# Substitutions in an antibody against a GFA family protein

The target is a GFA family protein from Alphaproteobacteria.

Target sequence: MPKGSCLCGAVRFTIDAEIAEATACHCSQCRKQTGHFLVDCEVPRKALSVTGDVTWFRSSRKVRRGFCATCGSVLFWDPVIDTDWTAVAMGAIDAPTGARLTRHIYTSQKGDYYRIPEDEEQEAFPPC

Starting antibody Fv, numbered sequentially along each chain: VH: QVQLVQSGAEVKKPGASVKVSCKASGYIFTDYDISWVRQAPGQGLEWMGVIHPEGQTKYAQKLQGRVTMTTDTSTSTAYMELRSLRSDDTAVYYCARKGHRRMDVWGQGTTVTVSS VL: DIQMTQSPSSLSASVGDRVTITCRASEDIYFSLSWYQQKPGKAPKLLIYAASTLHTGVPSRFSGSGSGTDFTLTISSLQPEDFATYYCQQYYRGVTFGQGTKLEIK

In silico complex, binder last:
Amino acid sequence: MPKGSCLCGAVRFTIDAEIAEATACHCSQCRKQTGHFLVDCEVPRKALSVTGDVTWFRSSRKVRRGFCATCGSVLFWDPVIDTDWTAVAMGAIDAPTGARLTRHIYTSQKGDYYRIPEDEEQEAFPPC
Amino acid sequence: QVQLVQSGAEVKKPGASVKVSCKASGYIFTDYDISWVRQAPGQGLEWMGVIHPEGQTKYAQKLQGRVTMTTDTSTSTAYMELRSLRSDDTAVYYCARKGHRRMDVWGQGTTVTVSS
Amino acid sequence: DIQMTQSPSSLSASVGDRVTITCRASEDIYFSLSWYQQKPGKAPKLLIYAASTLHTGVPSRFSGSGSGTDFTLTISSLQPEDFATYYCQQYYRGVTFGQGTKLEIK
């Protein structure tokens, strides 16, 4: 059962689900919040158990972003409308994750200073 | 309640165009995409494309150049126009609300018949 | 394009039977699979998304399983209203439907 935390350990979590695929979001919000791009995995909301105080930034009408106010770790990307799912930052999950980064979304907003491997799927916008 | 109501049946000749409307209600129109799916008589479902709230579109490769999808956010209505109609475009055309990972609400369907 | 192949193309079963329908993707789609039910003359209805998550309001006799390339829809105890055609649909890269499986009740 995957588990993880923020850098300082004030926020901890467990995931009662298999994680196999990670997605990189290159949108401007994800890049500004993380300093690069956000790699996350989607998990059933009911599978995620969190202890400690998560600070939330409502970055749009549809999304809030969870982080640790003490250490700054980016932890969660959370849709606030009509979803059974949430997203967990891959960097906050303890190894081994069993997951592979296979998809990149919002590549139309990608930073100019890096390349995406050719064998990873790219979408200018989220897939349908 | 979430609802998609489509325009009525159309009969067209080969070479003509058809524009089907899909009026949404019961949710914030710009929160979801609209996908279009068609079904020829006795056949399976065929995805045609999707339009995002911001106007961005993605079309099935087979239909590139013949299809245009638009929205009017002031009326919460999506449109699909198919041009240069052929007899094998005879189908029921559906709109569906597309959220993350799923098309959860579908219109009732619009029958388009293309015959000479 | 990712091809989706359903098996069987059709089947007949009795009320109360356990029914399974399979869907195979031509390449790894991870969990990016949905199942739809369509009755004659009606729009499709979402049953399952993310391979195994039941959509709200769908009876618990429906279940989905699988990942990668092989997926299964199961009806644990077939009811008269389950007479329909079932479609799988991938959304990993583009969108493709399987060809459908027609379920006829004896």

All structures and binding outcomes here are computed predictions, not measurements.

## Round 1: light Tyr49Asn + light Tyr92Glu

Light Tyr49, in the framework, hydrogen-bonds to the target's Asp84. Light Tyr92, in CDR-L3, rests against the target's Glu21 and Arg103, with a backbone hydrogen bond to the latter.

Predicted binding is much weaker than for the starting design, and no reliable pose emerges. Asparagine may be too short to reach Asp84, and glutamate may repel Glu21, but the two effects cannot be separated.

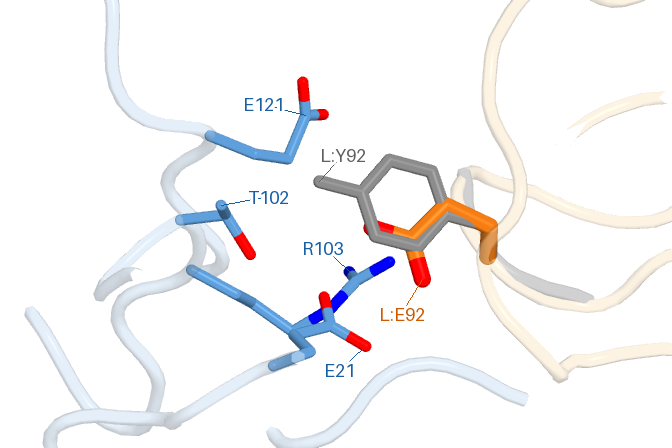
Light Tyr92Glu near Glu21, Thr102, Arg103 and Glu121, with the old side chain gray, the new one orange and target residues blue. Dashes in these pictures mark polar contacts in a single prediction; the discussion ignores those that don't recur across predictions.

## Round 2: heavy Asp31Met + heavy Tyr32Pro

In CDR-H1, heavy Asp31 forms a salt bridge with the target's Arg61, makes a backbone hydrogen bond to Lys62, and touches Lys62 and Ile81. Heavy Tyr32 hydrogen-bonds to the target's Asp82.

The modelled interaction gets far weaker, leaving no dependable placement of the antibody. Methionine cannot pair with arginine by charge, while proline lacks the hydroxyl and may distort the loop. Either could be responsible.

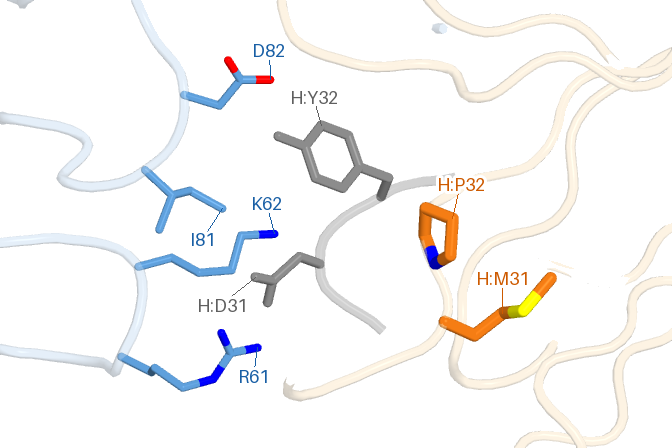
Heavy Asp31Met + heavy Tyr32Pro beside target Arg61, Lys62, Ile81 and Asp82.

## Round 3: heavy Lys98Met + light Tyr49His

Heavy Lys98, in CDR-H3, lies against Cys128, the target's last residue. Light Tyr49 supplies the hydrogen bond to target Asp84.

Computed binding goes down sharply, and the arrangement of the complex becomes uncertain. Methionine removes a positive charge that may suit the target's C-terminal end, and histidine has less reach than tyrosine. Both variants at light position 49 have had an accompanying substitution, so its own importance remains open.

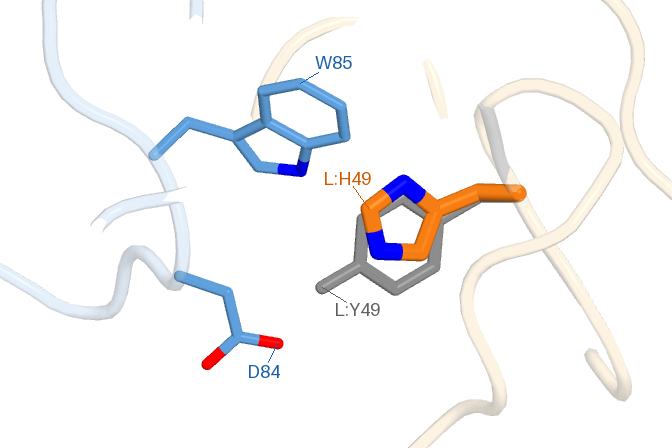
Light Tyr49His near target Asp84 and Trp85.

## Round 4: heavy Gln56Asn + light Thr53Asp

Heavy Gln56, in CDR-H2, leans on the target's Phe125. Light Thr53, in CDR-L2, only grazes the target's Asp84.

This variant is a much poorer predicted binder, with no trustworthy pose. The shorter asparagine might lose touch with Phe125, and the new aspartate brings negative charge toward an acidic residue.

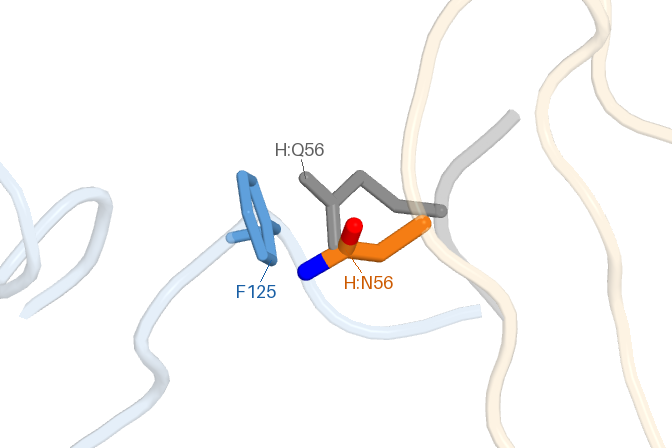
Heavy Gln56Asn next to target Phe125.

## Round 5: light Thr53Asp

The same light-chain substitution now comes alone, replacing the threonine at the edge of target Asp84.

Predicted binding is weaker. The antibody shifts, and light Asp53 forms a salt bridge with the target's Lys46. Other contacts appear, including heavy Arg102 with target Asp84, but heavy Lys98 leaves target Cys128 and light Tyr30 leaves target Glu21. The new charge pair seems not to repay the rearrangement. The milder loss than in round 4 suggests that heavy Gln56Asn adds to the cost there.

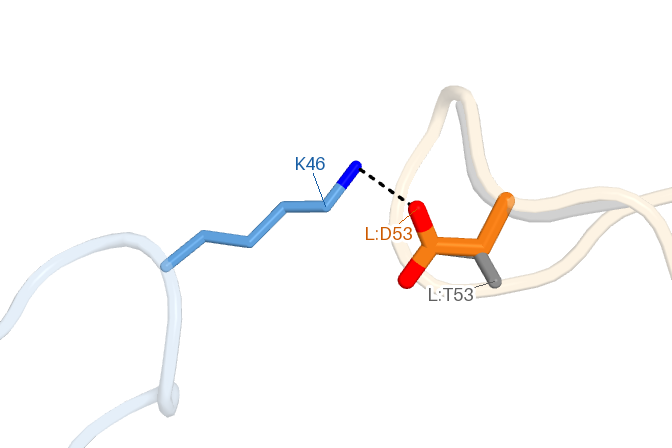
Light Thr53Asp with target Lys46.

## Round 6: heavy Gln56Trp + heavy Lys98Trp

Both original residues touch the target's C-terminal tail, heavy Gln56 at Phe125 and heavy Lys98 at Cys128.

The pair is computed to be strongly unfavorable, and the complex cannot be placed with confidence. Two bulky rings may crowd the tail, although losing the lysine's charge is another possibility.

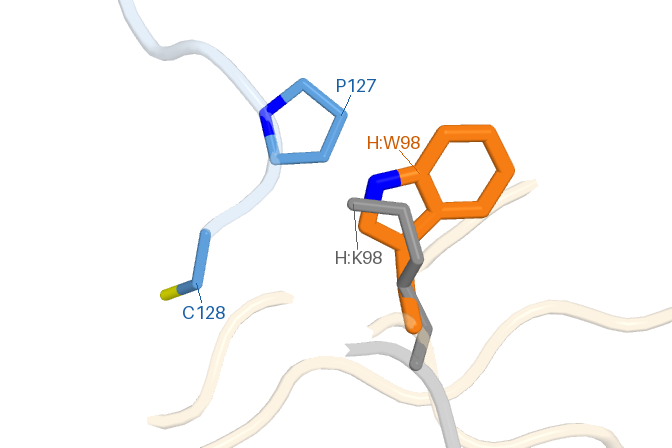
Heavy Lys98Trp beside target Pro127 and Cys128.

## Round 7: heavy Arg97Tyr

Heavy Arg97, at the base of CDR-H3, makes a salt bridge with the target's Asp82.

Computed binding falls steeply, and no convincing pose remains. This single substitution shows that the position matters in the starting design. Tyrosine can donate a hydrogen bond but cannot balance an aspartate's charge, and it may also support the loop differently.

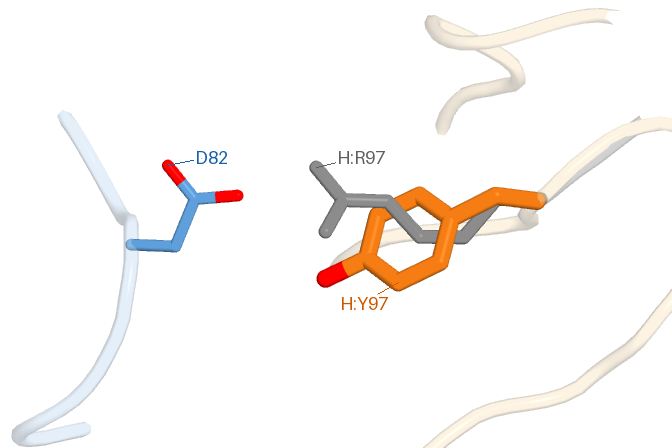
Heavy Arg97Tyr near target Asp82.

## Round 8: light Val95Pro

Light Val95, in CDR-L3, sits against the target's Cys128.

Predicted binding is essentially unchanged, so the starting design remains the running best. Proline keeps the Cys128 contact, and heavy Arg102 gains a salt bridge with target Asp84 to no evident benefit. One compact nonpolar side chain apparently serves about as well as the other.

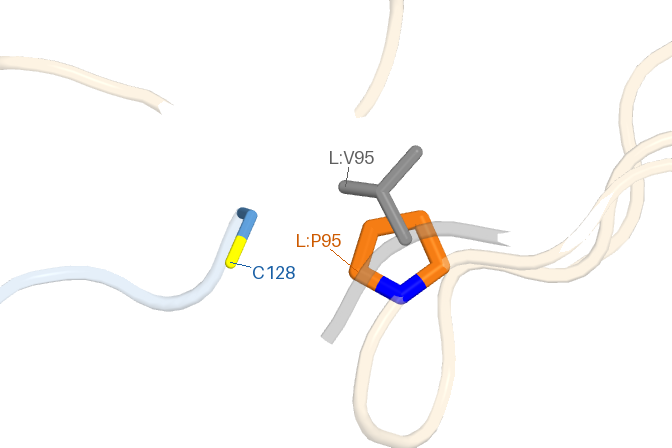
Light Val95Pro against target Cys128.

## Round 9: heavy Arg101Leu

Heavy Arg101, in the middle of CDR-H3, forms a salt bridge with the target's Glu42.

The modelled interaction gets much weaker and yields no reliable structure. Leucine offers a carboxylate neither charge nor hydrogen bonds, so the lost pairing is the likely cause.

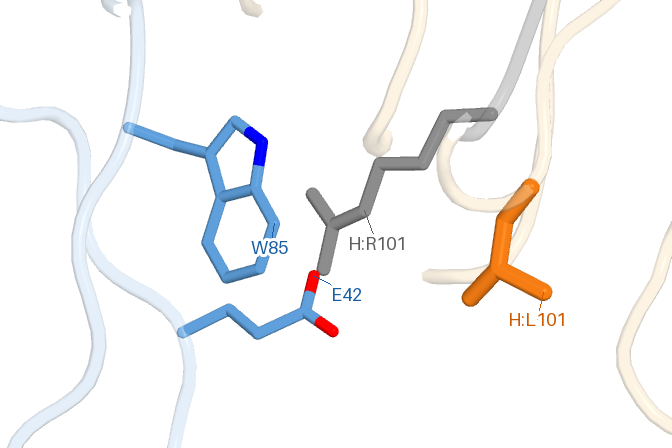
Heavy Arg101Leu near target Glu42 and Trp85.

## Round 10: heavy Arg102His

Heavy Arg102, also in CDR-H3, shares the target's Asp82 with heavy Arg97, forming its own salt bridge.

The result is a far poorer predicted binder whose pose is unresolved. Histidine is shorter and mostly uncharged at neutral pH, which probably makes it a weak stand-in. All three arginines in this loop have now proved sensitive to individual replacement.

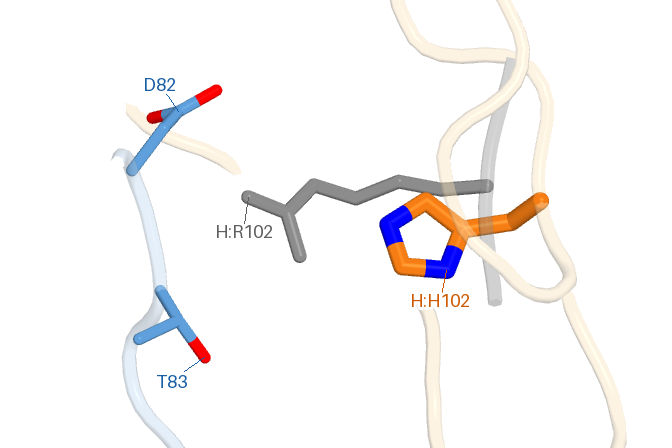
Heavy Arg102His beside target Asp82 and Thr83.

## Round 11: heavy Pro53Asp + light Tyr92Arg

Heavy Pro53, in CDR-H2, has no consistent contact with the target. Light Tyr92 lies against target Glu21 and Arg103 and hydrogen-bonds to Arg103 through the backbone.

Predicted binding is stronger, and this design becomes the running best. Heavy Asp53 forms a salt bridge with the target's Lys62. Light Arg92 pairs with target Glu21 and Glu121, hydrogen-bonds to Thr102 and keeps the backbone bond, despite lying near Arg103's positive charge. Elsewhere, heavy Thr30 gains hydrogen bonds to target Arg61, while heavy Ile28 loses Arg61 and heavy Asp31 loses Lys62.

Both new side chains meet opposite charges, which plausibly explains the gain, though neither can be credited alone.

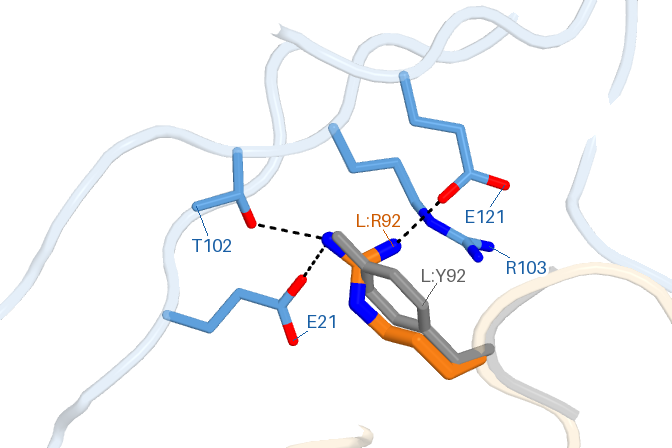
Light Tyr92Arg among target Glu21, Thr102, Arg103 and Glu121.

## Round 12: light Tyr91Pro

In the new running best, light Tyr91 of CDR-L3 makes only glancing contact with the target's Arg103.

Computed binding goes up, and the proline is carried forward with both round 11 substitutions. Light Pro91 merely brushes target Cys128. Heavy His100 gains packing against target Trp85 and loses it against Asp82, while heavy Arg101 loses packing with Glu42 and light Tyr49 with Trp85. These contacts do not clearly explain the gain. Proline may act indirectly, by reshaping its loop or making room for CDR-H3.

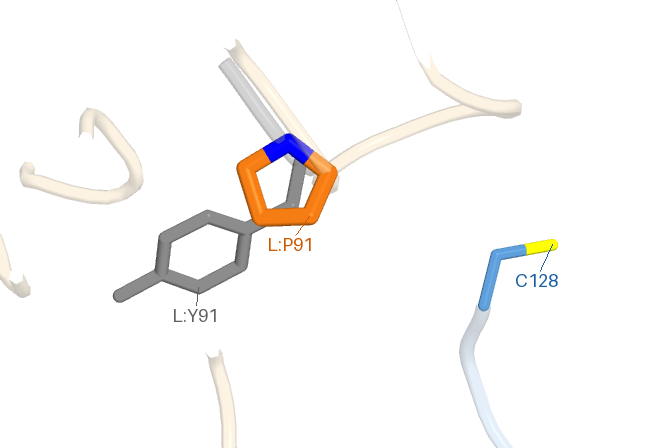
Light Tyr91Pro near target Cys128.

## Round 13: light Thr53Asp

This substitution returns on the updated running best, where light Thr53 still just reaches the target's Asp84.

The modelled interaction gets weaker. As in round 5, light Asp53 pairs with target Lys46 and the pose moves. Heavy Asp33 gains a salt bridge with target Lys62, but heavy His100 loses its hydrogen bond to Glu42, heavy Asp31 leaves Ile81, and light Tyr30 leaves Glu21. In both backgrounds, attraction to Lys46, perhaps with repulsion from Asp84, seems to pull the antibody into a less favorable position.

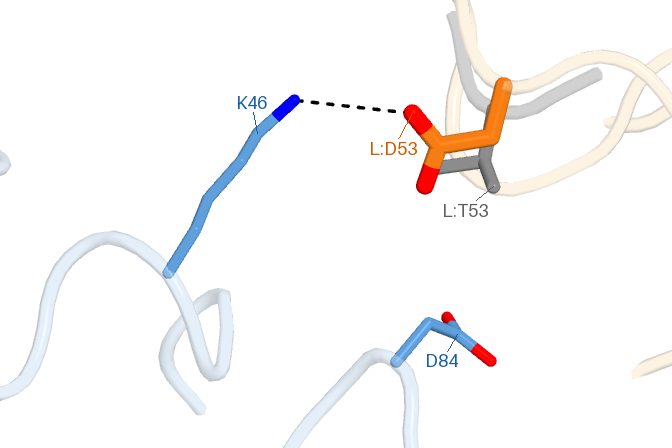
Light Thr53Asp with target Lys46 and Asp84.

## Round 14: heavy Lys58Arg + light Tyr30Lys

Heavy Lys58, in CDR-H2, forms a salt bridge with the target's Glu123 and touches Cys128. Light Tyr30, in CDR-L1, covers the target's Ala20 and Glu21.

The combination is computed to be very unfavorable. Heavy Arg58 keeps both contacts and adds target Phe125. Light Lys30 touches Glu21 without forming a salt bridge and no longer covers Ala20, and light Arg92 loses its hydrogen bond to target Thr102. Losing the aromatic ring may matter, but the substitutions are not isolated, and these modest contact changes hardly explain so large a drop.

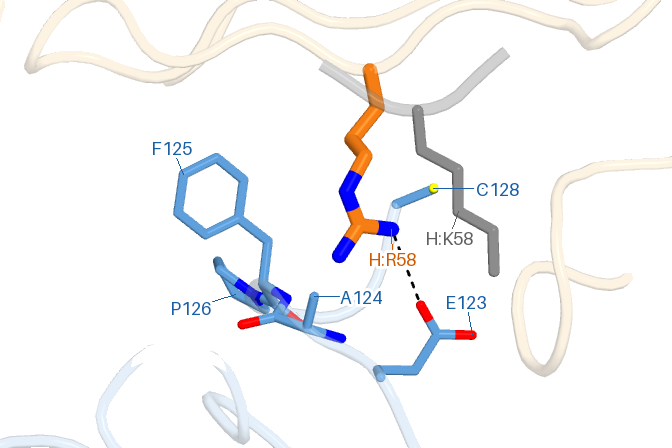
Heavy Lys58Arg along target Glu123 to Cys128.

## Round 15: heavy Asp31Ser + heavy Tyr32Val

In the running best, heavy Asp31 pairs with the target's Arg61, and both it and heavy Tyr32 press against Ile81.

Predicted binding is much weaker, with no credible pose. As in round 2, the acid and the aromatic ring disappear together. This part of CDR-H1 probably needs at least one of them, but which is unresolved.

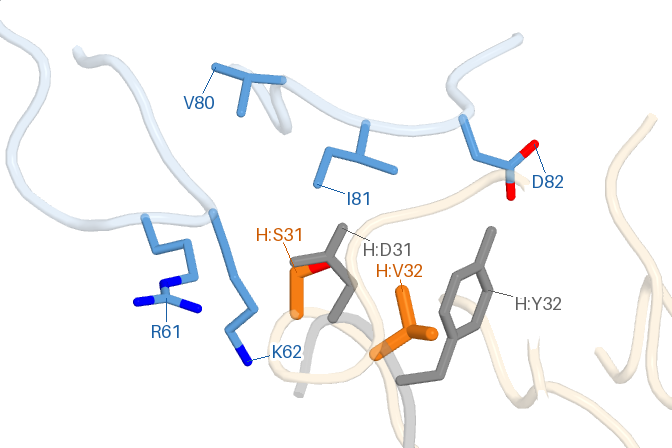
Heavy Asp31Ser + heavy Tyr32Val near target Arg61, Lys62, Ile81 and Asp82.

## Round 16: heavy Gln56Pro + light Val95Ile

Heavy Gln56 rests on the target's Phe125, while light Val95 now only skims Cys128.

Computed binding goes down. Heavy Pro56 still touches Phe125, but light Ile95 has no lasting target contact. Heavy Lys58 gains a hydrogen bond to the backbone of Phe125 and loses its packing on Cys128. The hold on the end of the tail may be loosened, through either substitution or both.

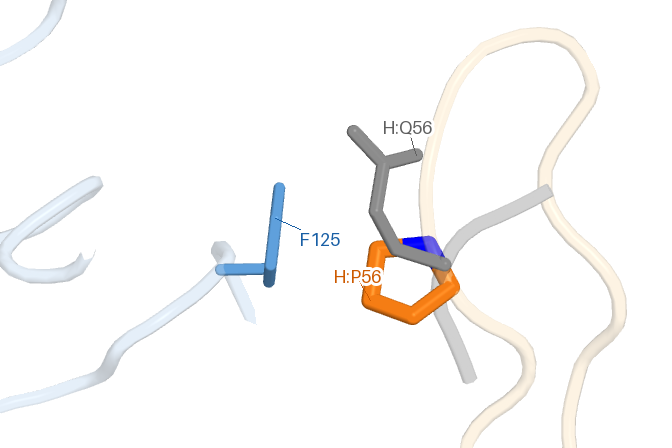
Heavy Gln56Pro against target Phe125.

## The resulting design

The best design overall is that of round 12, carrying heavy Pro53Asp + light Tyr91Pro + light Tyr92Arg. Its predicted binding is far stronger than the starting design's, and its modelled interface is moderately confident.

Final sequence: VH: QVQLVQSGAEVKKPGASVKVSCKASGYIFTDYDISWVRQAPGQGLEWMGVIHDEGQTKYAQKLQGRVTMTTDTSTSTAYMELRSLRSDDTAVYYCARKGHRRMDVWGQGTTVTVSS VL: DIQMTQSPSSLSASVGDRVTITCRASEDIYFSLSWYQQKPGKAPKLLIYAASTLHTGVPSRFSGSGSGTDFTLTISSLQPEDFATYYCQQPRRGVTFGQGTKLEIK

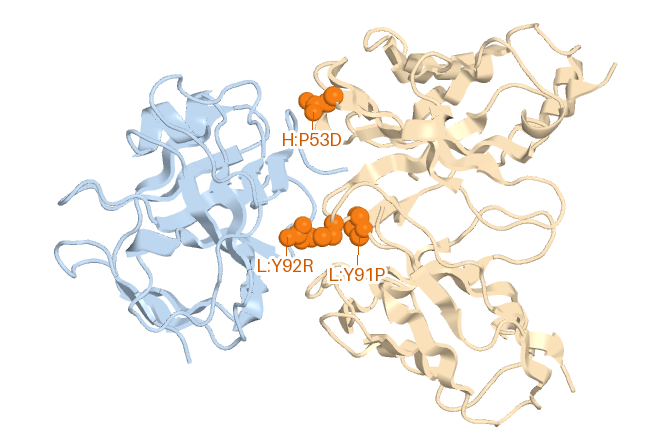
The whole final complex, with the target pale blue, the antibody pale orange and side chains that differ from the start as orange spheres.

## What this target wants from a binder

The predictions favor positive charge in CDR-H3, facing the target's Glu42, Asp82 and Asp84. Heavy Arg101 and Arg102 make these salt bridges in the final model, and heavy Arg97 is also worth keeping. Charge matching continues elsewhere, with evidence only from paired substitutions: heavy Asp31 and Asp53 face target Arg61 and Lys62, and light Arg92 faces Glu21 and Glu121.

Around these pairs, the favored design keeps tyrosines at heavy 32, light 30 and light 49, against target Ile81, Ala20 and Asp84 respectively. It holds the target's tail with heavy Trp47, Val50, Gln56, Lys58 and Lys98. Proline is favored over tyrosine at light 91, and valine or proline suits light 95 in the starting design.

The predictions argue against trading CDR-H3 arginines for neutral residues, replacing heavy Asp31 and Tyr32 together, or placing two tryptophans against the tail. They also disfavor aspartate at light 53, where a new salt bridge comes with a shifted pose and weaker predicted binding.